# Tuning a nanobody against a Bacillus Gly-Xaa-Xaa repeat protein

The target is a Gly-Xaa-Xaa repeat protein from the Bacillus cereus group, possibly just one domain of it. The binder is a 115-residue nanobody.

Target sequence: KTTKHTPPPPPPPPPPQGPQGIQGPTGATGPQGPTGATGASFPVATAVLQNSNSQTVDLGENFVFSTSSNLRNINFNGTDTLTILEDGVYVISFSISITAPACAPFGVGISQNGAVPSDNFSGNVIGSSLSFTTIETLTAGTNITVQSTLGEISIPATGDTNIRLTIFRIA

Starting nanobody: QVQLQESGGGLVQAGGSLRLSCAVSGIIFSLAKLYWYRQAPGKQRELVAIIRKSDRTDYADSAKGRFTISRDNTKNTVYLQMDNLKPEDTAVYYCNATRKFTGYWGQGTQVTVSS

Folding the sequences together gives this model.
């Protein structure tokens, strides 16, 4: 026979997201159609992670956060990782405050899924704070951590927040 | 699958000692980062101690000099030795094991320090 075995067709793709419904006749006192659906609200996704304890972070290791707040539609594993739950465009801000002697230069970066950060910053000034803000297109399931990128970083405790990671969705 | 079981809590007088244990199964223990957290009534859960897979340790200011985190990879167990306990150490103590991006929590053990 000349016919070749054809594989079964792939399963149908999932249906596309349905169109946003329209507002039906609002307050129509007539007997006519139903109220249309409210337009989709922008899905909020936020997280703030902080640490006030001392820690020493080896090259390629993650900073640990002692507290979290404003967790919405982003998963925090309790220690060092945020997991993105919704595709979107996110603002990610990280700050570090070093008020006692630490080794310089130091480097930090935002890591996606454990990858060595390509967009990082370094500092060589002790007794100050540094911050880094980026905008990233992220997909659901992306794991966000903060890595040391140049070498060991020792962060002394000061009685106050010494690192902060803030992330929120803008689209 | 992954299970963390804390033990060793209880009632102790100020100045006393307790050793907490947390037995971990269902993950490769030697590759996990291990943590102790605590939560007092009405307060946020707070980090107490960290032991990384390199055995480097870090402590909250409230714990330094009094608490020691350690682990035994042959028993898949992480410990928190708590010395010179104070009433403000009263809390439920939780262990956490984090491997790669996933963190796992125990159910907690109560520590109560009376004056």
């Amino acid at each position: 026979k000349t016919t070749k075995h054809t594989p079964p067709p792939p399963p149908p793709p999932p249906p596309p997201q349905g169109p946003q419904g329209i507002q039906g006749p609002t307050g129509a006192t007539g007997p006519q159609g139903p109220t249309g659906a409210t337009g989709a609200s922008f899905p909020v996704a936020t997280a703030v992670l902080q640490n006030s304890n001392s820690q020493t972070v080896d090259l390629g290791e993650n900073f640990v956060f002692s507290t979290s707040s404003n967790l919405r539609n982003i998963n925090f594993n309790g220690t060092d990782t945020l997991t993105i739950l919704e595709d979107g465009v996110y603002v990610i801000s990280f700050s570090i405050s070093i008020t006692a002697p630490a080794c310089a230069p130091f480097g930090v970066g935002i890591s996606q899924n454990g990858a060595v950060p390509s967009d990082n910053f370094s500092g060589n000034v002790i007794g100050s704070s540094l911050s880094f803000t980026t905008i990233e297109t992220l997909t659901a399931g992306t794991n966000i951590t903060v890595q040391s990128t140049l070498g060991e970083i020792s962060i002394p405790a000061t009685g106050d927040t010494n690192i902060r990671l803030t992330i929120f969705r803008i689209a | 699958q992954v299970q963390l079981q804390e033990s060793g809590g209880g009632l102790v007088q100020a100045g006393g000692s307790l050793r907490l244990s947390c037995a971990v199964s269902g993950i490769i223990f030697s590759l996990a980062k291990l943590y102790w957290y605590r939560q007092a009534p009405g307060k946020q859960r707070e980090l107490v101690a960290i032991i990384r897979k390199s055995d480097r340790t870090d402590y909250a200011d409230s714990a330094k000099g009094r608490f020691t985190i350690s682990r035994d990879n042959t028993k898949n167990t992480v410990y928190l030795q708590m010395d010179n306990l104070k009433p403000e150490d009263t809390a439920v103590y939780y262990c956490n094991a984090t491997r790669k991006f996933t963190g796992y929590w125990g159910q907690g053990t109560q520590v109560t320090v009376s004056s």

The site mixes strands and loops. One stretch, from the target's Asn53 to Val64, offers polar groups, acids and a little hydrophobic surface. The loop from Asn77 to Thr81 adds another acid, with Asn113, Gly114, Asn143, Thr145 and Glu152 also contributing. Numbering is sequential along each chain, without an antibody scheme.

All structures and effects on binding here are a prediction model's best guesses, and none has been measured. Each step mutates the reference, meaning the best design so far.

## 1. Y35R/T102N

Y35R in CDR1 and T102N in CDR3 together rank far lower than the starting design. The binder's Tyr35 lies against the target's Val64 and Thr79, while its Thr102 only grazes Asn77. The variant has no reliable pose, so its contacts are unknown. A charged arginine plausibly suits those methyl-bearing side chains less well than a ring.

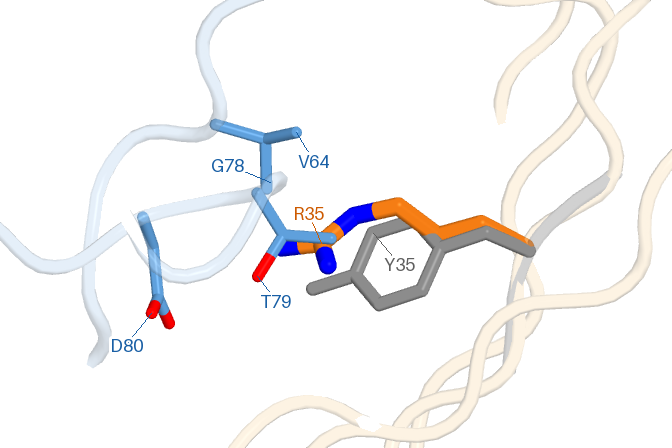
Y35R laid onto the earlier pose near target Val64, Thr79 and Asp80, with old side chains gray, new ones orange and target residues blue. The close-ups each come from a single predicted structure, whose polar contacts are dashed; some don't hold up in repeat predictions, and the text doesn't count them.

## 2. S54N/T98L

The pair S54N (CDR2) and T98L (CDR3) is predicted to be strongly deleterious. The binder's Ser54 is marginal here, just brushing the target's Asp58, but Thr98 hydrogen-bonds to the target's Thr79. Leucine is bulkier and has no hydroxyl to make that bond, which may be why the model cannot place this variant convincingly.

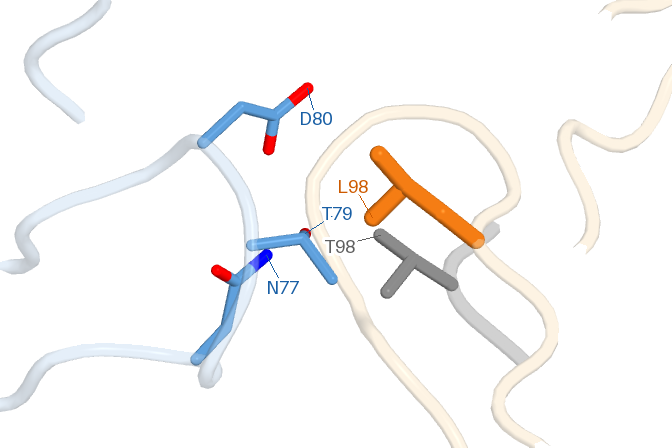
T98L beside target Asn77, Thr79 and Asp80.

## 3. R56N/F101I

With R56N in CDR2 and F101I in CDR3, predicted affinity is much lower. The binder's Arg56 rests on the target's Thr56 and forms salt bridges with its Asp58 and Glu152. Phe101 covers the target's Thr81, Asn113, Gly114, Asn143 and Thr145, while its backbone hydrogen-bonds to Asn77. Asparagine gives up the charge and isoleucine the flat ring. Either could explain why no dependable pose remains.

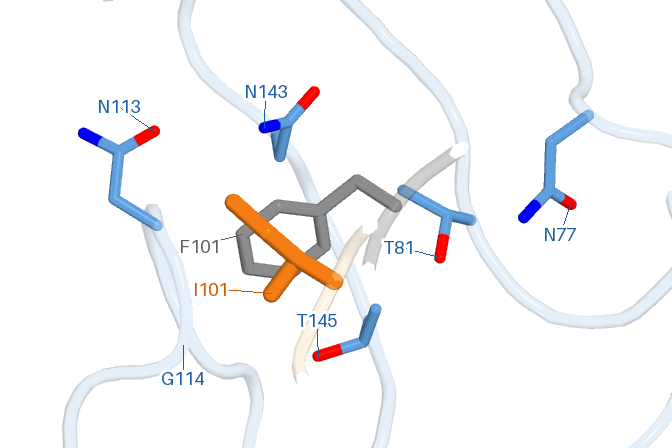
F101I with target Asn77, Thr81, Asn113, Gly114, Asn143 and Thr145.

## 4. S54Y/R56G

S54Y/R56G, both in CDR2, ranks far below the reference, with no trustworthy pose. Glycine removes the side chain that pairs with the target's Asp58 and Glu152, and tyrosine adds bulk near that same Asp58. The missing positive charge is a likely cause, though crowding may contribute.

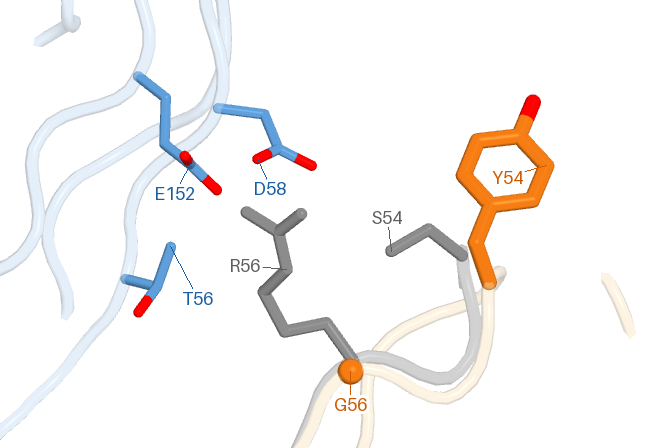
R56G and S54Y near target Thr56, Asp58 and Glu152.

## 5. K100R/F101T

Changing neighbors in CDR3, K100R/F101T, sharply lowers predicted affinity and leaves the binding mode uncertain. The binder's Lys100 only skims the target's Asp80 and Thr81, and arginine preserves its charge. Suspicion therefore falls on Thr101, which seems too small to span the surface that phenylalanine covers.

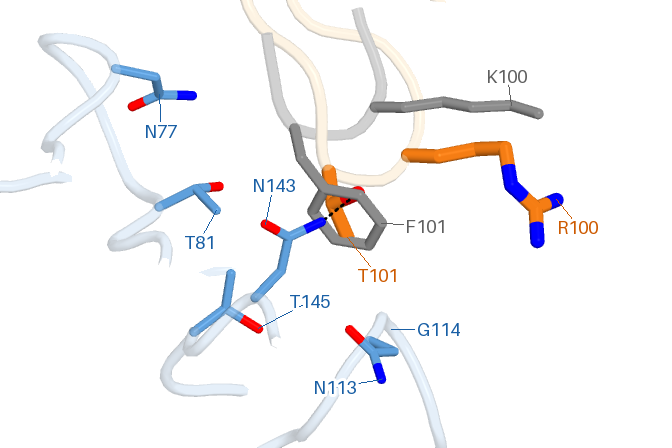
F101T and K100R with target Asn77, Thr81, Asn113, Asn143 and their neighbors.

## 6. R52K/F101W

R52K in CDR2, combined with F101W, ranks lower. Trp101 keeps the contacts of phenylalanine, so a larger aromatic appears to fit. The visible loss is at binder position 52. Arginine hydrogen-bonds to the target's Gln55 and to the backbone of Thr56 and Asn62, whereas lysine keeps only the Thr56 bond. Arginine's broad guanidinium group probably bridges these partners better than a single amine.

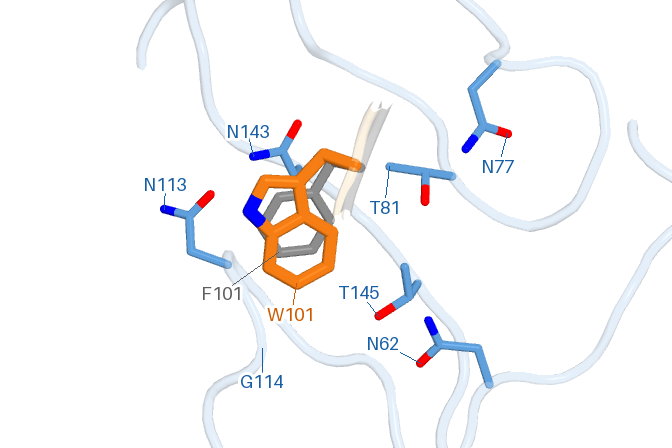
F101W with target residues including Asn77, Thr81, Asn113 and Asn143.

## 7. K33R/Y35F

Predicted affinity is higher with the CDR1 pair K33R/Y35F, which becomes the reference. Arg33 retains the salt bridge to the target's Asp80, and Phe35 still lies against Val64 and Thr79. Elsewhere, the binder's Asp58 gains contact with the target's Ser54, while its Trp105 loses contact with Gly78.

Arginine may pair with the acid more favorably, or shedding the tyrosine hydroxyl may suit a partly nonpolar patch. Since the mutations arrive together, neither can take the credit.

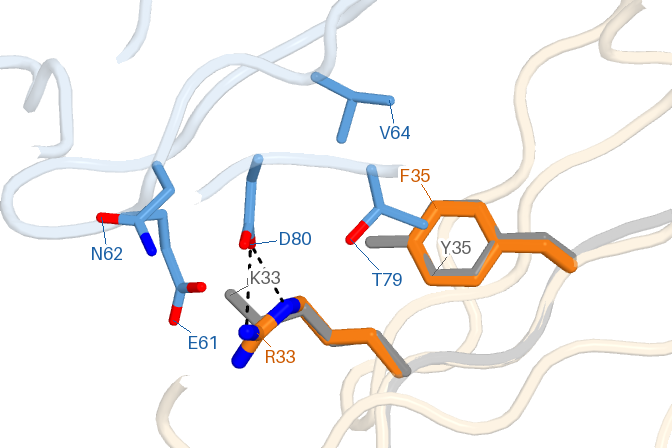
Y35F and K33R with target Glu61, Asn62, Val64, Thr79 and Asp80.

## 8. I28T/R99Y

I28T in CDR1 and R99Y in CDR3 are predicted to be beneficial together, and both are carried forward into the new reference. Neither position touches the target consistently, before or after. The binder's Arg52 picks up a hydrogen bond to the target's Thr56 backbone, one also seen in the starting design. The contacts do not really explain the gain, although an indirect effect on loop shape is possible.

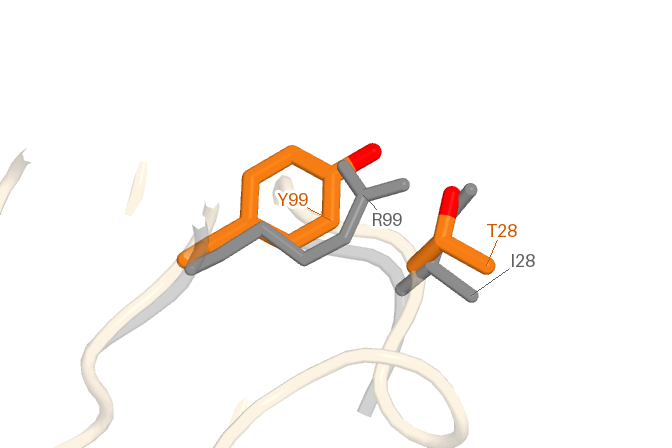
I28T and R99Y, with no target residue close enough to be drawn.

## 9. F35Y/G103P

F35Y, paired with G103P in CDR3, ranks much lower and yields no credible pose. Tyrosine restores a hydroxyl to the ring facing the target's Val64 and Thr79, an arrangement the starting design accommodates. That makes proline the likelier disruptor. The binder's Gly103 hardly reaches the target's Asn77, but stiffening the backbone here could displace nearby Phe101.

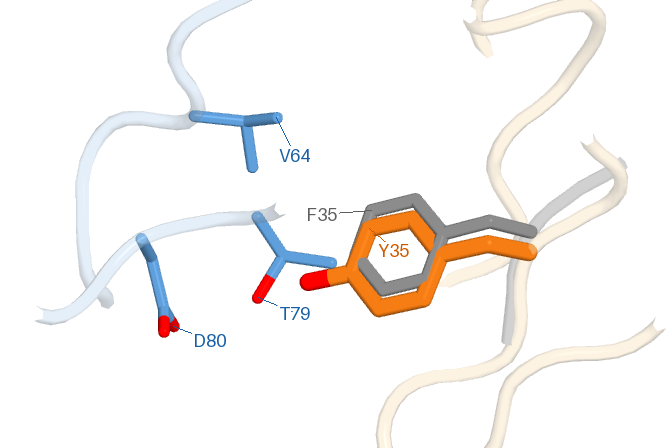
F35Y near target Val64, Thr79 and Asp80.

## 10. F35S/F101S

For F35S/F101S, predicted affinity falls steeply. The binder loses the ring against the target's Val64 and Thr79, along with the ring over Thr81, Asn113, Gly114 and Asn143. Serine is small and polar and presumably fills neither space. The model finds no arrangement it can trust.

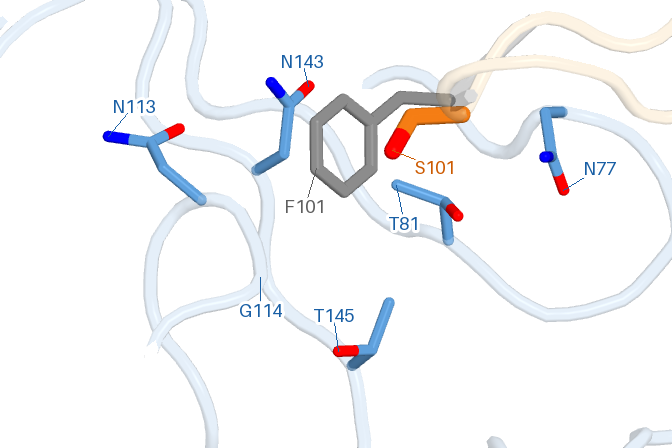
F101S laid onto the earlier pose, near target Thr81, Asn113, Gly114 and Asn143.

## 11. Y59P/F101Y

Y59P in CDR2 plus F101Y is predicted to be strongly deleterious. Tyr101 keeps most of the ring's contacts and adds hydrogen bonds to the backbone of the target's Asn113 and Gly114. Position 59 only brushes the target's Ser54 either way. However, the binder's Arg52 loses a salt bridge it has in the reference with Glu61, and its Lys64 loses a hydrogen bond to the target's Ser54.

Proline may distort the strand leaving CDR2. Whatever the cause, extra hydrogen bonds at one position do not guarantee a better design.

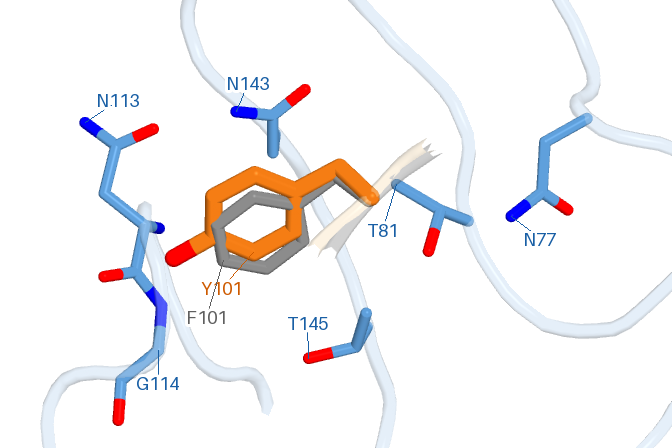
F101Y with target residues including Thr81, Asn113, Gly114 and Asn143.

## 12. R52Y/D58N

The CDR2 mutations R52Y/D58N put the design far below the reference. Tyr52 makes only glancing contacts, giving up arginine's hydrogen bonds and its salt bridge to the target's Glu61. Like the aspartate it replaces, the binder's Asn58 sits against the target's Gln55 and hydrogen-bonds to the Thr56 backbone. The binder's Arg33 now engages Glu61 and the Asn62 backbone, apparently without making up for the loss.

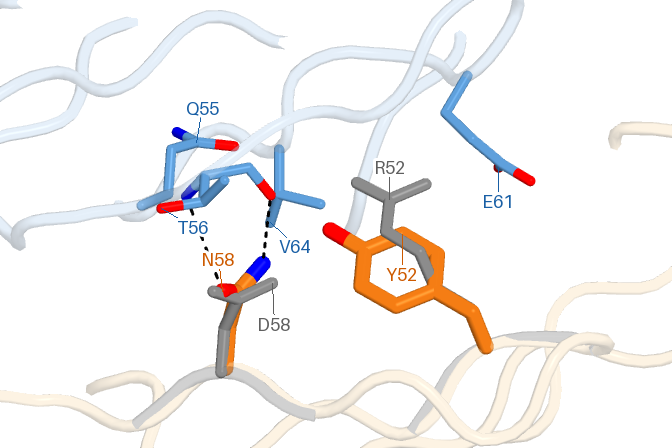
R52Y and D58N, with the old binder laid onto the new pose, near target Gln55, Thr56, Glu61 and Val64.

## 13. F35Y/D58N

F35Y/D58N also has much lower predicted affinity. Tyr35 preserves the contacts with the target's Val64 and Thr79. The binder's Asn58 touches the target's Gln55 and Thr56 but lacks the backbone hydrogen bond, while its Tyr59 gains one to the target's Ser54. These modest changes do not explain so large a drop. The result is consistent with a preference for Phe35, Asp58 or both.

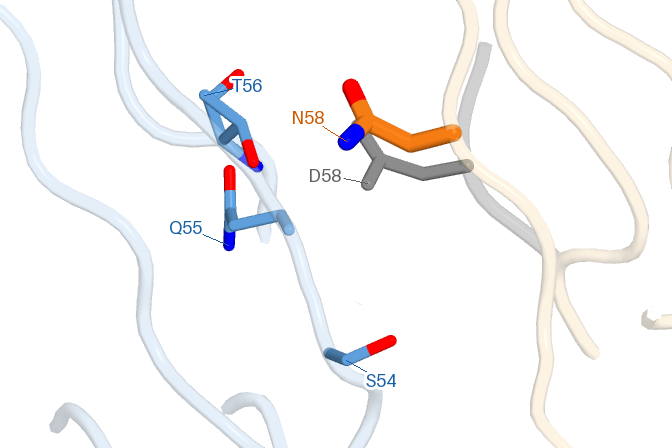
D58N beside target Ser54, Gln55 and Thr56.

## 14. R33K/D58Q

R33K together with D58Q ranks lower. Lys33 maintains the salt bridge to the target's Asp80, and Gln58 maintains the contact with Gln55 and the bond to the Thr56 backbone. With the same partners in place, the contacts offer no explanation. Lysine may pair less well with the acid, or the binder's Asp58 may help position its own nearby arginines.

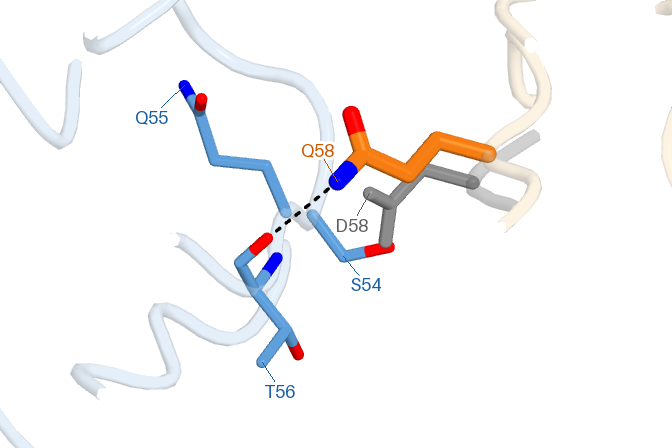
D58Q beside target Ser54, Gln55 and Thr56.

## 15. R52L/D58N

Combining R52L with D58N gives a large fall in predicted affinity. Leu52 leans against the target's Glu61 but offers neither charge nor side-chain hydrogen bonds. Asn58 keeps its bond to the target's Thr56 backbone, yet the pose shifts, and the binder's Ser54 loses a hydrogen bond it makes in the reference to the target's Asp58. As with lysine and tyrosine, the replacement fails to reproduce the Arg52 network, which may be what holds CDR2 in place.

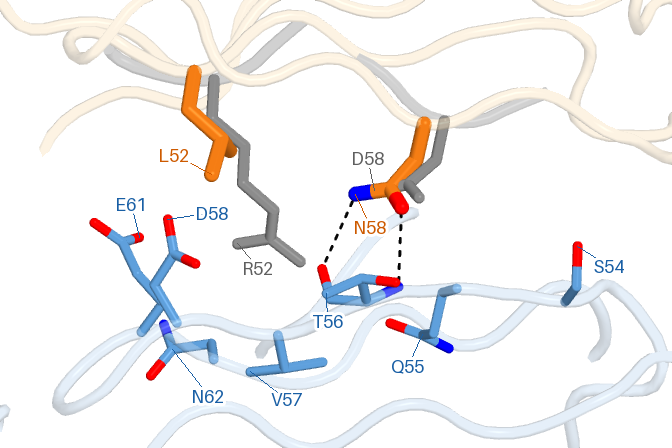
R52L and D58N along the target stretch from Ser54 to Asn62.

## 16. R56K/T102Q

R56K/T102Q is predicted to be deleterious. Lys56 keeps the salt bridges to the target's Asp58 and Glu152, but rests against Asp58 instead of Thr56. The binder's Gln102, like threonine, is only in fleeting contact with Asn77. Retaining the charge may explain why the penalty is milder than with asparagine or glycine at position 56, though the accompanying mutations differ.

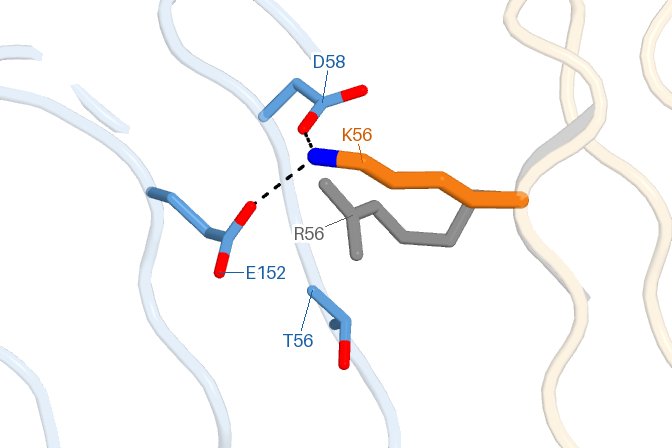
R56K with target Thr56, Asp58 and Glu152.

## What this target wants

The best design comes from step 8 and carries I28T/K33R/Y35F/R99Y. It ranks far higher than the start, and its interface is predicted with confidence.

Final nanobody: QVQLQESGGGLVQAGGSLRLSCAVSGITFSLARLFWYRQAPGKQRELVAIIRKSDRTDYADSAKGRFTISRDNTKNTVYLQMDNLKPEDTAVYYCNATYKFTGYWGQGTQVTVSS

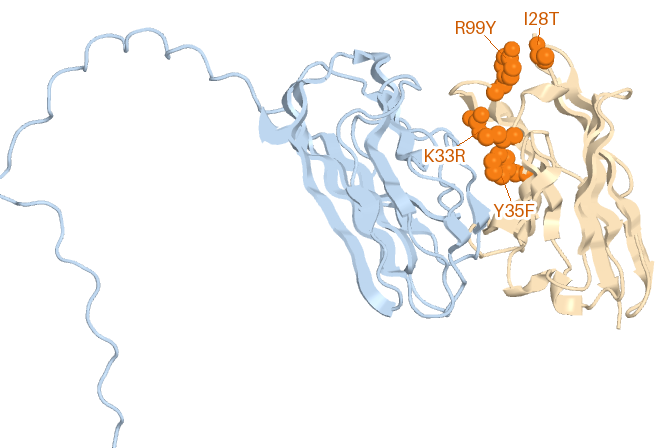
The final complex, with the target pale blue, the binder pale orange and side chains that differ from the start as orange spheres.

The predictions favor arginines facing the target's acids: binder Arg33 at Asp80, Arg52 at Glu61, and Arg56 at Asp58 and Glu152. Arg52 also bonds to the target's backbone, and lysine does not fully copy it. They favor aromatic rings too, with Phe35 against the target's Val64 and Thr79, and Phe101 over Thr81, Asn113, Gly114 and Asn143.

The favored design also keeps the binder's Asp58 bonded to the target's Thr56 backbone and its Thr98 bonded to Thr79. Binder Tyr37, Ile50, Ser54 and Lys64 provide supporting contacts, while Thr28 and Tyr99 accompany a predicted gain without a clear direct role.

Every step changes a pair, so preferences at single positions remain inferences. With that caveat, the predictions argue against nonaromatic residues at binder positions 35 and 101, uncharged ones at 52 and 56, amides at 58, leucine at 98, and proline at 59 or 103.